Interviewer: The target is a DUF4279 domain-containing protein from Pseudomonadota.

Target sequence: MSYKRSASLTFRGFEVNPEVVQSMVGVDAKLLGEKGSPMKANRSNVWQKSFAKFEIEFADDFPICGMIPALLNHASGLKNLCAIRNRISPEFIEVNLVLPIRSSESQEDGFLEIDTLGELYELRATVGFSFV

Starting minibinder: MKKREVRKKLKELEKKLEEKHGGKRFLIALLPNADDDDDDVLDIELEIISEEGRYDAFANSNDDLDEFLEEVLEDV

Computed backbone of the complex, before any changes:
Amino acid sequence: MSYKRSASLTFRGFEVNPEVVQSMVGVDAKLLGEKGSPMKANRSNVWQKSFAKFEIEFADDFPICGMIPALLNHASGLKNLCAIRNRISPEFIEVNLVLPIRSSESQEDGFLEIDTLGELYELRATVGFSFV
Amino acid sequence: MKKREVRKKLKELEKKLEEKHGGKRFLIALLPNADDDDDDVLDIELEIISEEGRYDAFANSNDDLDEFLEEVLEDV
């Protein structure tokens, strides 16, 4: 299997400039969007909510249970992320896992550890899954 | 916009990308959004995945879906 997994953390629905959120996290965002700005150059369609998305990729044999802890650590850790949440008051904090499964000949499975669930609860983040 | 209709068109896009790229397999993830309904999407966030890399694409309810997907096909 050669399709990588990914995990992303998105702050969405805040009023500060998304570049400020990137600076507070301290790593480059994968994508930023500012409410009211064109979604593409020379287009009238605009972002409806500001967001800052941070992402890391994993080899296809990386344990699923390790993806969210690695993501949170990459994005400066739970303590800092909660401080950012308190400062910018986003409408949503979304963790998404993208799990390529159609290229696998074997059963795919995994789990989330209790400590991981605790961290997500503390951050007030949802978890979405995309099995592709 | 109905999720089922979007997913149908994404499957068509996967086939077109495969044809464009000499049979390379593409997987297209429609990422969930916390404010989506069970059946409807407001914003479209795609990750287009190949063996060589990833491409992100975005649209919302104000975009023409077919025009958006043609842009993705041209860009990828």
């Amino acid at each position: 299997m050669s399709y990588k997994r990914s995990a992303s953390l998105t702050f969405r629905g805040f009023e500060v400039n998304p570049e400020v959120v990137q600076s507070m996290v301290g790593v480059d965002a994968k994508l930023l969007g500012e409410k009211g700005s064109p979604m593409k150059a020379n287009r009238s369609n605009v972002w409806q909510k500001s967001f800052a998305k941070f992402e890391i990729e994993f080899a296809d044999d990386f344990p699923i249970c390790g993806m969210i802890p690695a993501l949170l650590n990459h994005a400066s850790g739970l303590k800092n992320l909660c401080a950012i949440r308190n400062r910018i008051s986003p409408e949503f904090i979304e963790v998404n896992l993208v799990l390529p499964i159609r290229s696998s000949e074997s059963q795919e499975d995994g789990f989330l550890e209790i400590d991981t669930l605790g961290e997500l609860y503390e951050l007030r983040a949802t978890v979405g899954f995309s099995f592709v | 916009m109905k999720k089922r209709e979007v997913r149908k068109k994404l499957k068509e896009l996967e086939k077109k990308l495969e044809e464009k790229h000499g049979g390379k397999r593409f997987l297209i993830a429609l990422l969930p959004n916390a404010d989506d309904d069970d059946d409807d999407v407001l914003d479209i966030e795609l990750e287009i995945i190949s063996e060589e890399g990833r491409y992100d694409a975005f649209a919302n309810s104000n975009d023409d879906l077919d025009e958006f997907l043609e842009e993705v096909l041209e860009d990828v």

Designer: All the structures and binding outcomes here are model predictions, and none is a measurement.

Interviewer: The first step is D35Y/R54Q. Binder loop residue D35 rests against target F92, and strand residue R54 hydrogen-bonds to target S6 and the backbone of K4. What happens?

Designer: The variant is far inferior by the score, with no reliable pose. Glutamine is shorter than arginine and uncharged, so it may lose those bonds, but the two edits cannot be separated. The start remains the working design.

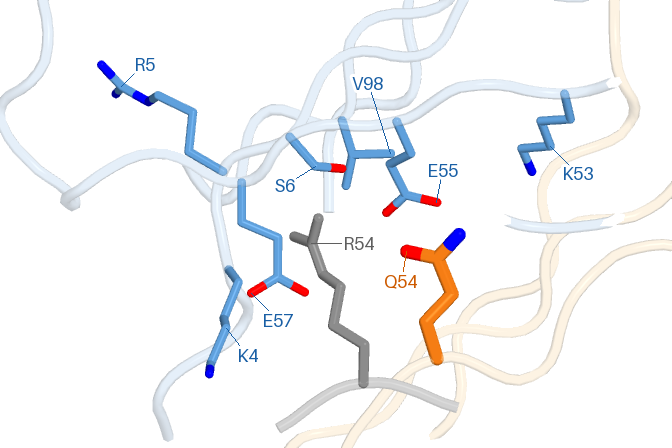
R54Q near target K4, S6, E55 and E57, with the old side chain gray, the new one orange and target residues blue. Here and below, any dashes link polar atoms that lie close in one sampled model; the text goes by what most predictions agree on, which may be fewer bonds.

Interviewer: Next is L27G/L31N/R54E. On the binder's first strand, L27 lies against target Y3, P100, R102 and V132. Binder L31 only grazes the target, and R54 bonds as before.

Designer: This is inferior by the score, and its placement is uncertain. Glycine removes a hydrophobic side chain, while glutamate would put negative charge near target E55 and E57. Either could hurt.

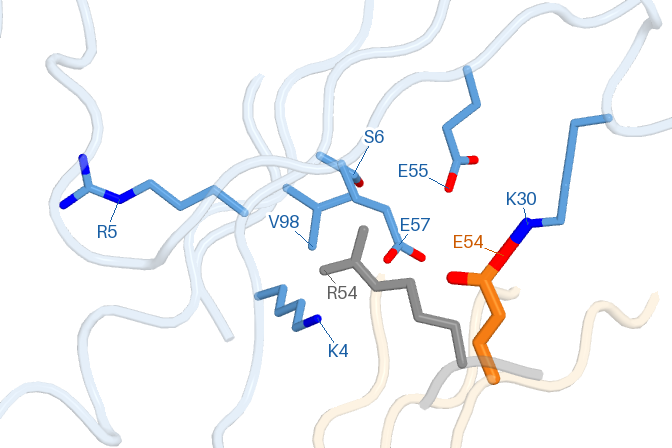
R54E near target S6, E55 and E57.

Interviewer: What about R25I/N62Q? Both are in binder loops. R25 packs against target Y3 and makes a backbone hydrogen bond to it, while N62 skims target N45 and Q48.

Designer: By the score it is far inferior, and no dependable pose emerges. Branched isoleucine may suit this loop poorly, though the contacts cannot settle it.

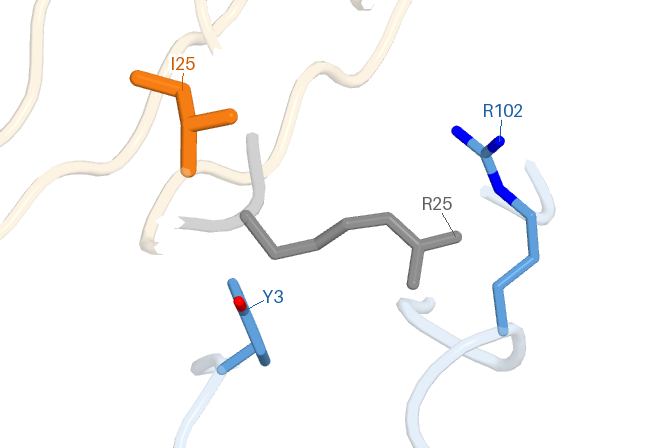
R25I laid onto the earlier design's pose, beside target Y3 and R102.

Interviewer: Then R25Y/E45A/D56S. Besides R25 at target Y3, this changes two strand acids: E45 pairs with target K53, and D56 with target K30.

Designer: It comes out far inferior by the score, without a trustworthy pose. Neither alanine nor serine can form a salt bridge, and removing two at once may be costly.

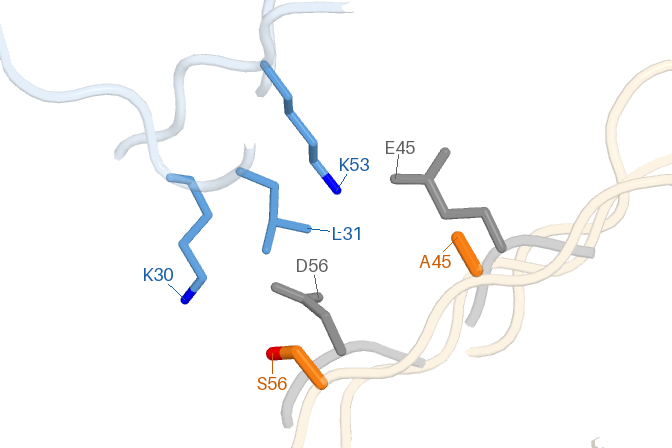
D56S and E45A laid onto the earlier design's pose, near target K30, L31 and K53.

Interviewer: And R25K/R54K/D56Y? The old residues meet target Y3, K4 and S6, and K30, respectively.

Designer: That is superior by the score and becomes the working design. Binder K25 keeps the backbone bond to target Y3. K54 still bonds to target S6 and adds salt bridges with E55 and E57. Y56 trades its salt bridge for packing against target K30 and L31, plus a hydrogen bond to E55. Lysine seems to fit the acidic pair, and tyrosine offers both a ring and a hydroxyl, but the credit is shared.

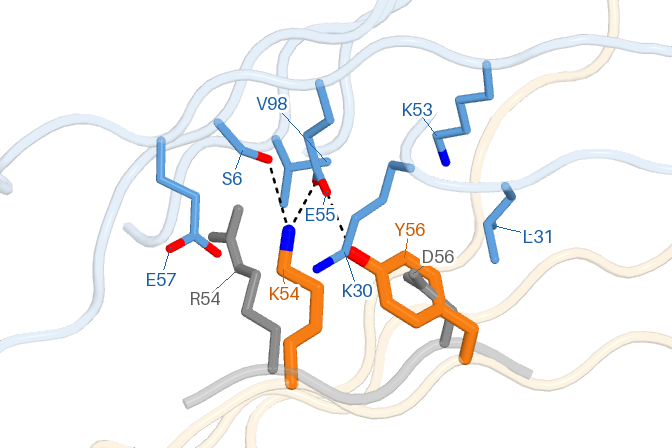
R54K and D56Y among target S6, K30, L31, E55 and E57.

Interviewer: Now A34P/D35Y, in a binder loop. A34 touches target F92 and E94, with a backbone bond to E94, and D35 touches F92.

Designer: The pair is superior by the score, so both edits are carried forward. P34 gives up the backbone bond but keeps the packing. Y35 lies against target R12, K49 and F92 and hydrogen-bonds to R12, while binder L31 gains contact with target N96. Proline may stiffen the loop as tyrosine covers more surface. D35Y was also in the first step, so its companions evidently matter.

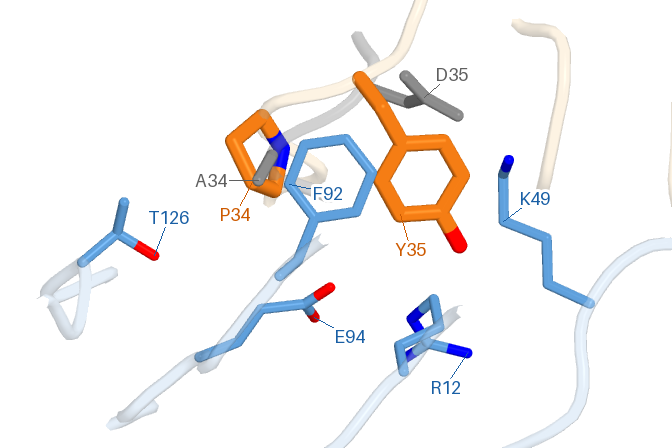
A34P and D35Y beside target R12, K49, F92 and E94.

Interviewer: How does E14Y/E51G/F58H fare? Binder helix residue E14 pairs with target R102, loop residue E51 contacts target M1 and Y3, and strand residue F58 packs against target L31 and W47.

Designer: It is inferior by the score. Y14 finds no lasting partner and G51 hardly reaches the target. H58 retains target W47 and gains a backbone bond to R43, but leaves L31. Lost contact at both ends of the interface probably outweighs that bond.

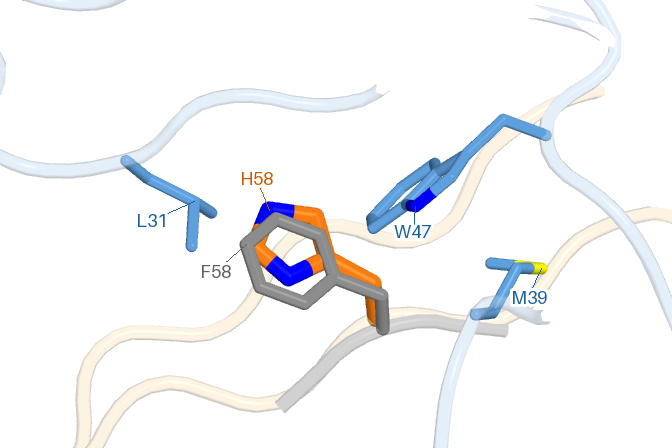
F58H near target L31, M39 and W47.

Interviewer: Consider E14R/P32I/P34E. E14 has its bridge to target R102, loop residue P32 sits on target N96 and G128, and P34 on F92 and E94.

Designer: The score rates it far inferior. None of the new residues holds a steady contact, and binder K54 loses its bridge to target E57. Arginine near target R102 and glutamate near target E94 could both be repelled, and losing two prolines may loosen the loop.

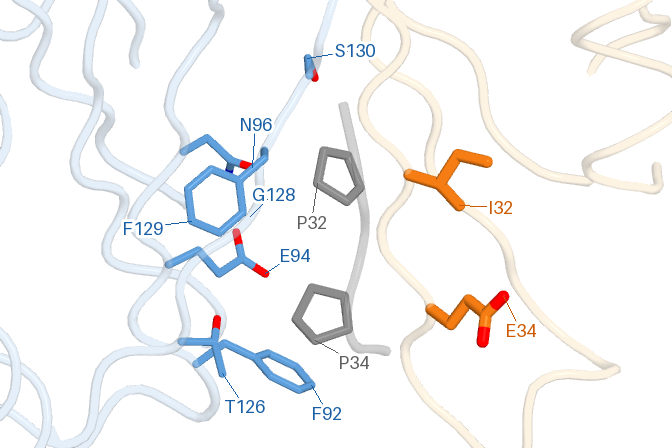
P32I and P34E near target F92, E94, N96 and G128.

Interviewer: What of P32I/K54N/F58Y? P32 meets target N96 and G128, K54 binds target S6, E55 and E57, and F58 meets target L31 and W47.

Designer: Far inferior by the score. I32 keeps only target G128, and N54 makes just a hydrogen bond to target E57. Y58 adds target M39 to its packing, which probably cannot repay the lost salt bridges, including binder E47's to target K53.

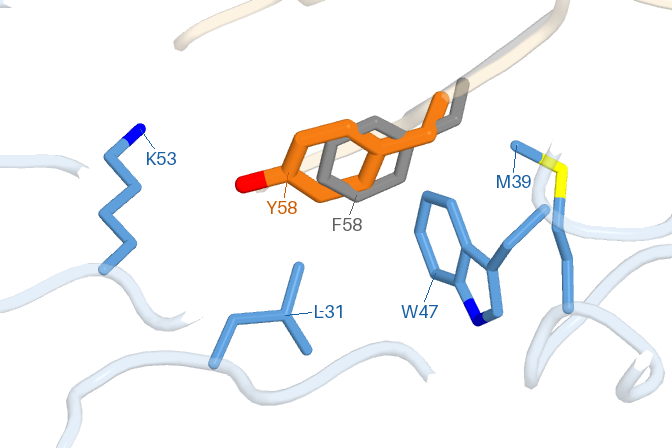
F58Y among target L31, M39 and W47.

Interviewer: Next, L27I/L31F. Binder L27 contacts target Y3, P100, R102 and V132, and binder L31 contacts target N96.

Designer: Although both stay hydrophobic, the variant is far inferior by the score. I27 loses target P100, while F31 adds target V98. Side-chain shape may matter here, but these modest changes do not explain so large a drop.

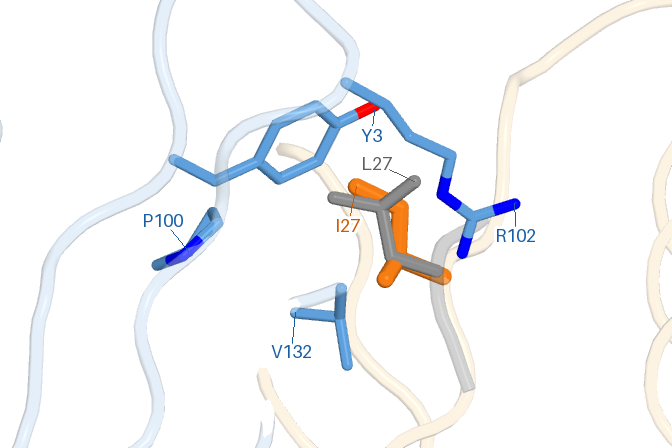
L27I beside target Y3, P100, R102 and V132.

Interviewer: And P32Q/K54Y, replacing the proline on target N96 and G128 and the lysine at target S6, E55 and E57?

Designer: The result is far inferior by the score. Q32 merely brushes target F92, Y54 has no stable contact, and binder E45 loses its bridge to target K53. Tyrosine cannot supply the positive charge that the acidic pair appears to favor.

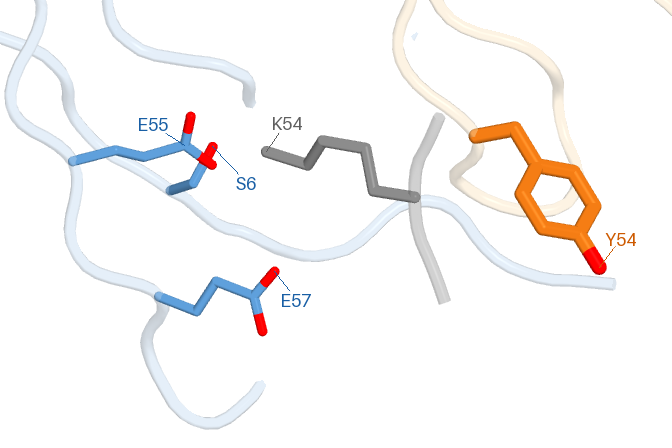
K54Y near target S6, E55 and E57.

Interviewer: Then Y35F/I49Y. Y35 packs against target R12, K49 and F92 and bonds to R12. I49, on the binder's second strand, touches target Y3.

Designer: By the score, this is far inferior. Without the hydroxyl, F35 loses the R12 bond, and it leaves target K49. Y49 reaches target Y3, V98, P100 and S6, but binder L27 loses target V132 and binder E51 loses Y3. The larger ring may crowd its neighbors, so added contacts need not mean a better fit.

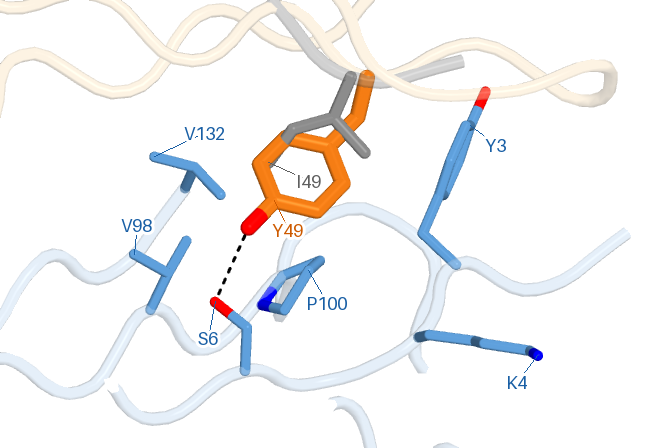
I49Y among target Y3, S6, V98 and P100.

Interviewer: What does E14D/A29L/N62E do? E14 pairs with target R102. Strand residue A29 only grazes target V98, S130 and V132, and N62 grazes target N45.

Designer: It is far inferior by the score. D14 loses the bridge, plausibly because aspartate is too short, and E62 stays marginal. L29 now packs against all three of its target neighbors, yet binder P32 loses target G128 and K54 loses target E57. The extra bulk may shift the binder.

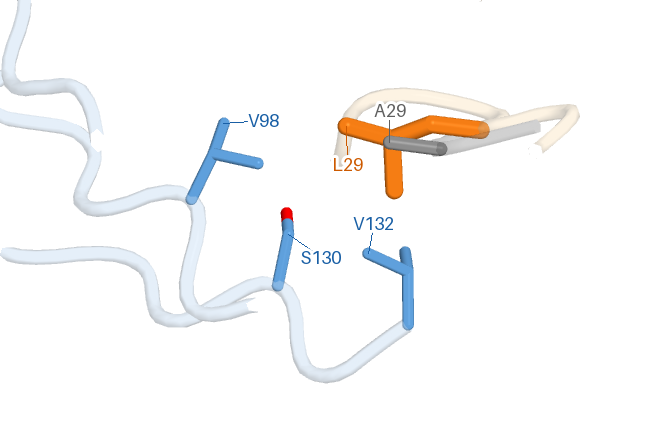
A29L beside target V98, S130 and V132.

Interviewer: How about F26L/K54Y? Binder loop residue F26 has no steady target contact, and K54 holds target S6, E55 and E57.

Designer: The score puts it far inferior, and the pose is unreliable. Losing the lysine's salt bridges is a likely cause, although F26 could also support the binder's own fold.

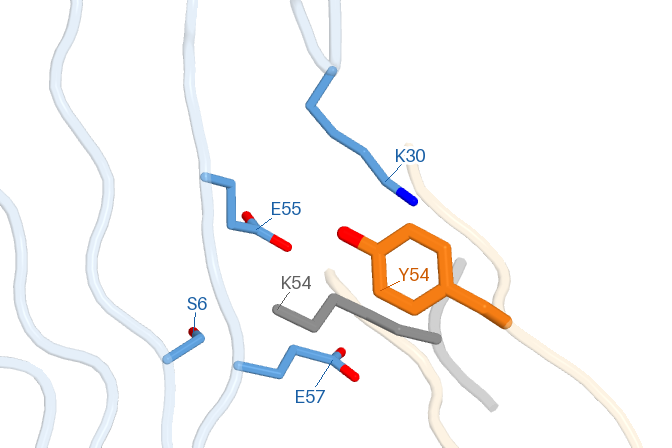
K54Y laid onto the earlier design's pose, near target S6, E55 and E57.

Interviewer: Now E14A/Y35R/E45D. E14 pairs with target R102, Y35 lies on target R12, K49 and F92, and E45 bridges to target R12 and K53.

Designer: This variant is far inferior by the score and cannot be placed with confidence. Alanine removes a charge, arginine would face two basic target residues, and aspartate has less reach. Any could contribute.

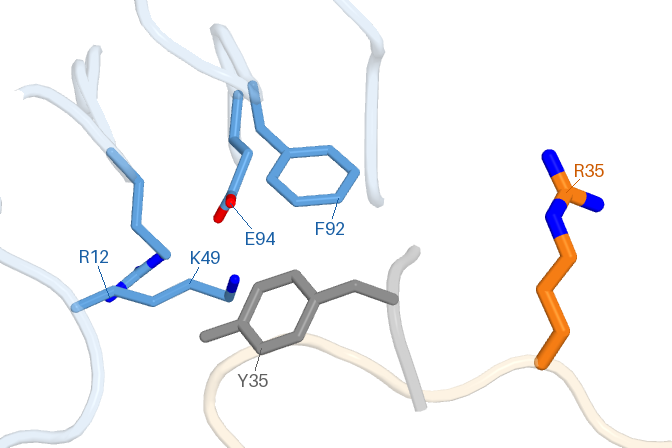
Y35R laid onto the earlier design's pose, near target R12, K49 and F92.

Interviewer: What about E51L/F58H? E51 contacts target M1 and Y3, and F58 contacts target L31 and W47.

Designer: It is about level by the score, so the working design stays. L51 packs against target M1, S2 and Y3, while H58 keeps only W47. Either both edits are tolerated or they offset each other. That suggests the earlier drop with F58H owed more to E14Y or E51G.

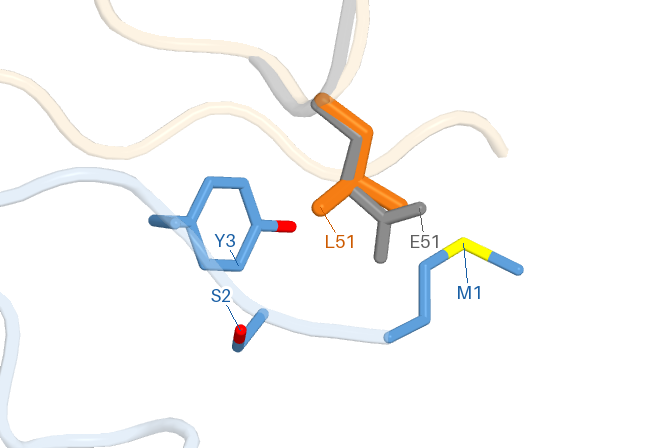
E51L beside target M1, S2 and Y3.

Interviewer: Then Y35D/K54N/N60A. Y35 meets target R12, K49 and F92, K54 meets target S6, E55 and E57, and strand residue N60 hydrogen-bonds to target N45.

Designer: That proves far inferior by the score. D35 keeps target F92 and forms a salt bridge with K49, but loses R12. N54 has no consistent contact, and A60 cannot make the N45 bond. One new bridge apparently does not cover those losses.

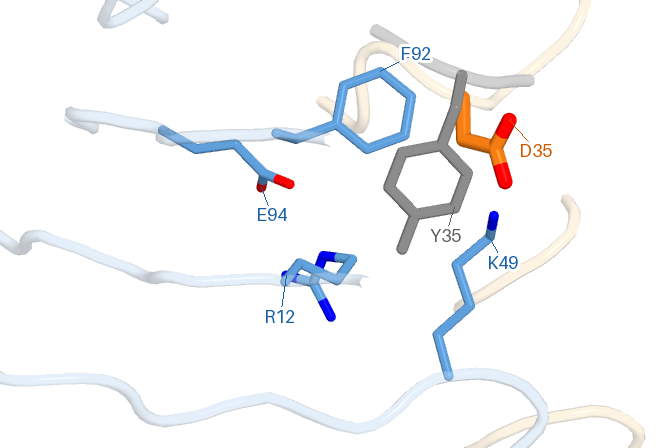
Y35D near target R12, K49 and F92.

Interviewer: And L30F/D36S/D75T? Binder strand residue L30 skims target S130, loop residue D36 has no steady contact, and D75, in the second helix, pairs with target K40.

Designer: The variant is superior by the score and becomes the working design. F30 still only skims S130, S36 finds no partner, and T75 gives up the salt bridge. The contacts do not explain the gain. Reduced negative charge or better packing within the binder might, but that is conjecture.

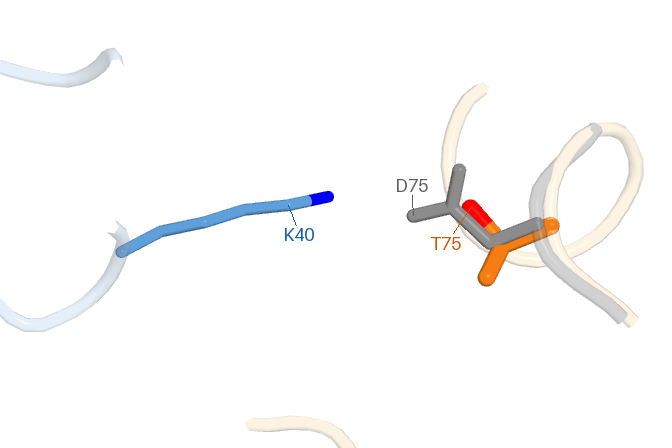
D75T beside target K40.

Interviewer: Next is P34D/Y35N/E47D. P34 now sits on target F92, E94 and T126, and Y35 on R12 and F92. Strand residue E47 pairs with target K53, close to the like-charged target E55.

Designer: It ends up far inferior by the score. D34 bonds to target T126 and, through its backbone, to E94, but brings its charge close to that glutamate. N35 makes only glancing contact. D47 loses the K53 bridge while staying near E55. Repulsion and lost packing probably both count.

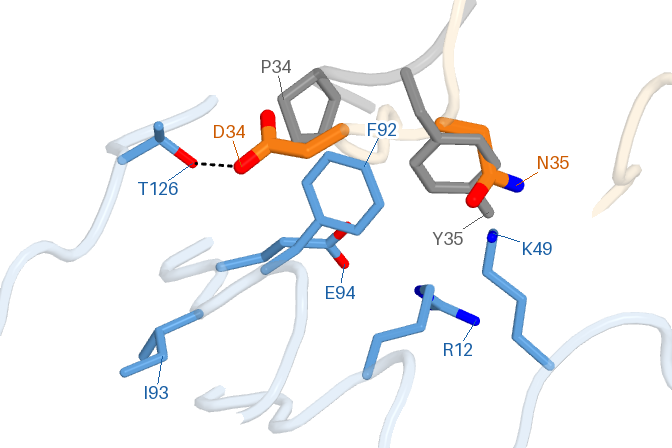
P34D and Y35N near target R12, F92, E94 and T126.

Interviewer: Which design is best overall?

Designer: The one carrying R25K/L30F/A34P/D35Y/D36S/R54K/D56Y/D75T. It is far superior to the start by the score, and its interface is predicted with confidence.

Final sequence: MKKREVRKKLKELEKKLEEKHGGKKFLIAFLPNPYSDDDDVLDIELEIISEEGKYYAFANSNDDLDEFLEEVLETV

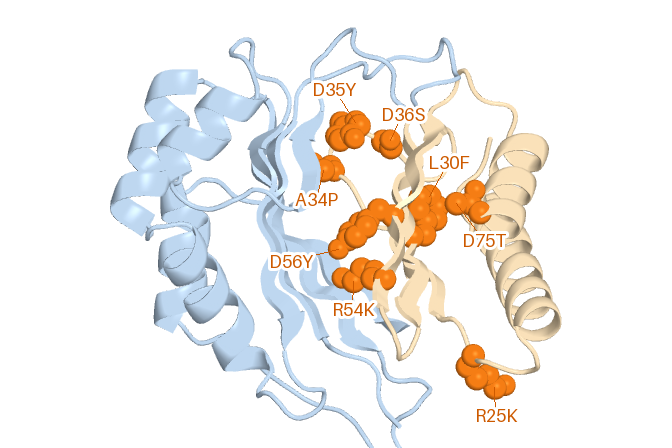
The final complex, with the target pale blue, the binder pale orange and side chains that differ from the start as orange spheres.

Interviewer: So what does this target want from a binder?

Designer: The predictions favor several patches of packing, supported by matched charges. On the binder, that means leucine at 27 against target Y3, P100 and V132, and isoleucine at 49 beside Y3. It means prolines at 32 and 34 against target G128, F92 and E94, and tyrosine at 35 against R12 and F92. Rings at 56 and 58 cover target K30, L31 and W47.

For charge, they favor lysine at binder 54 facing target E55 and E57, and glutamates at 14, 45 and 47 reaching target R102, R12 and K53. Binder K25 and N60 bond to target Y3 and N45, while binder D63 and E71 pair with target R43 and K40.

They disfavor removing the positive charge at binder 54, shortening those glutamates, putting an acid at 34 and adding bulk at 29 or 49. Positions 51 and 58 appear to have some latitude. Since every step combines edits, each preference for a single position remains an inference.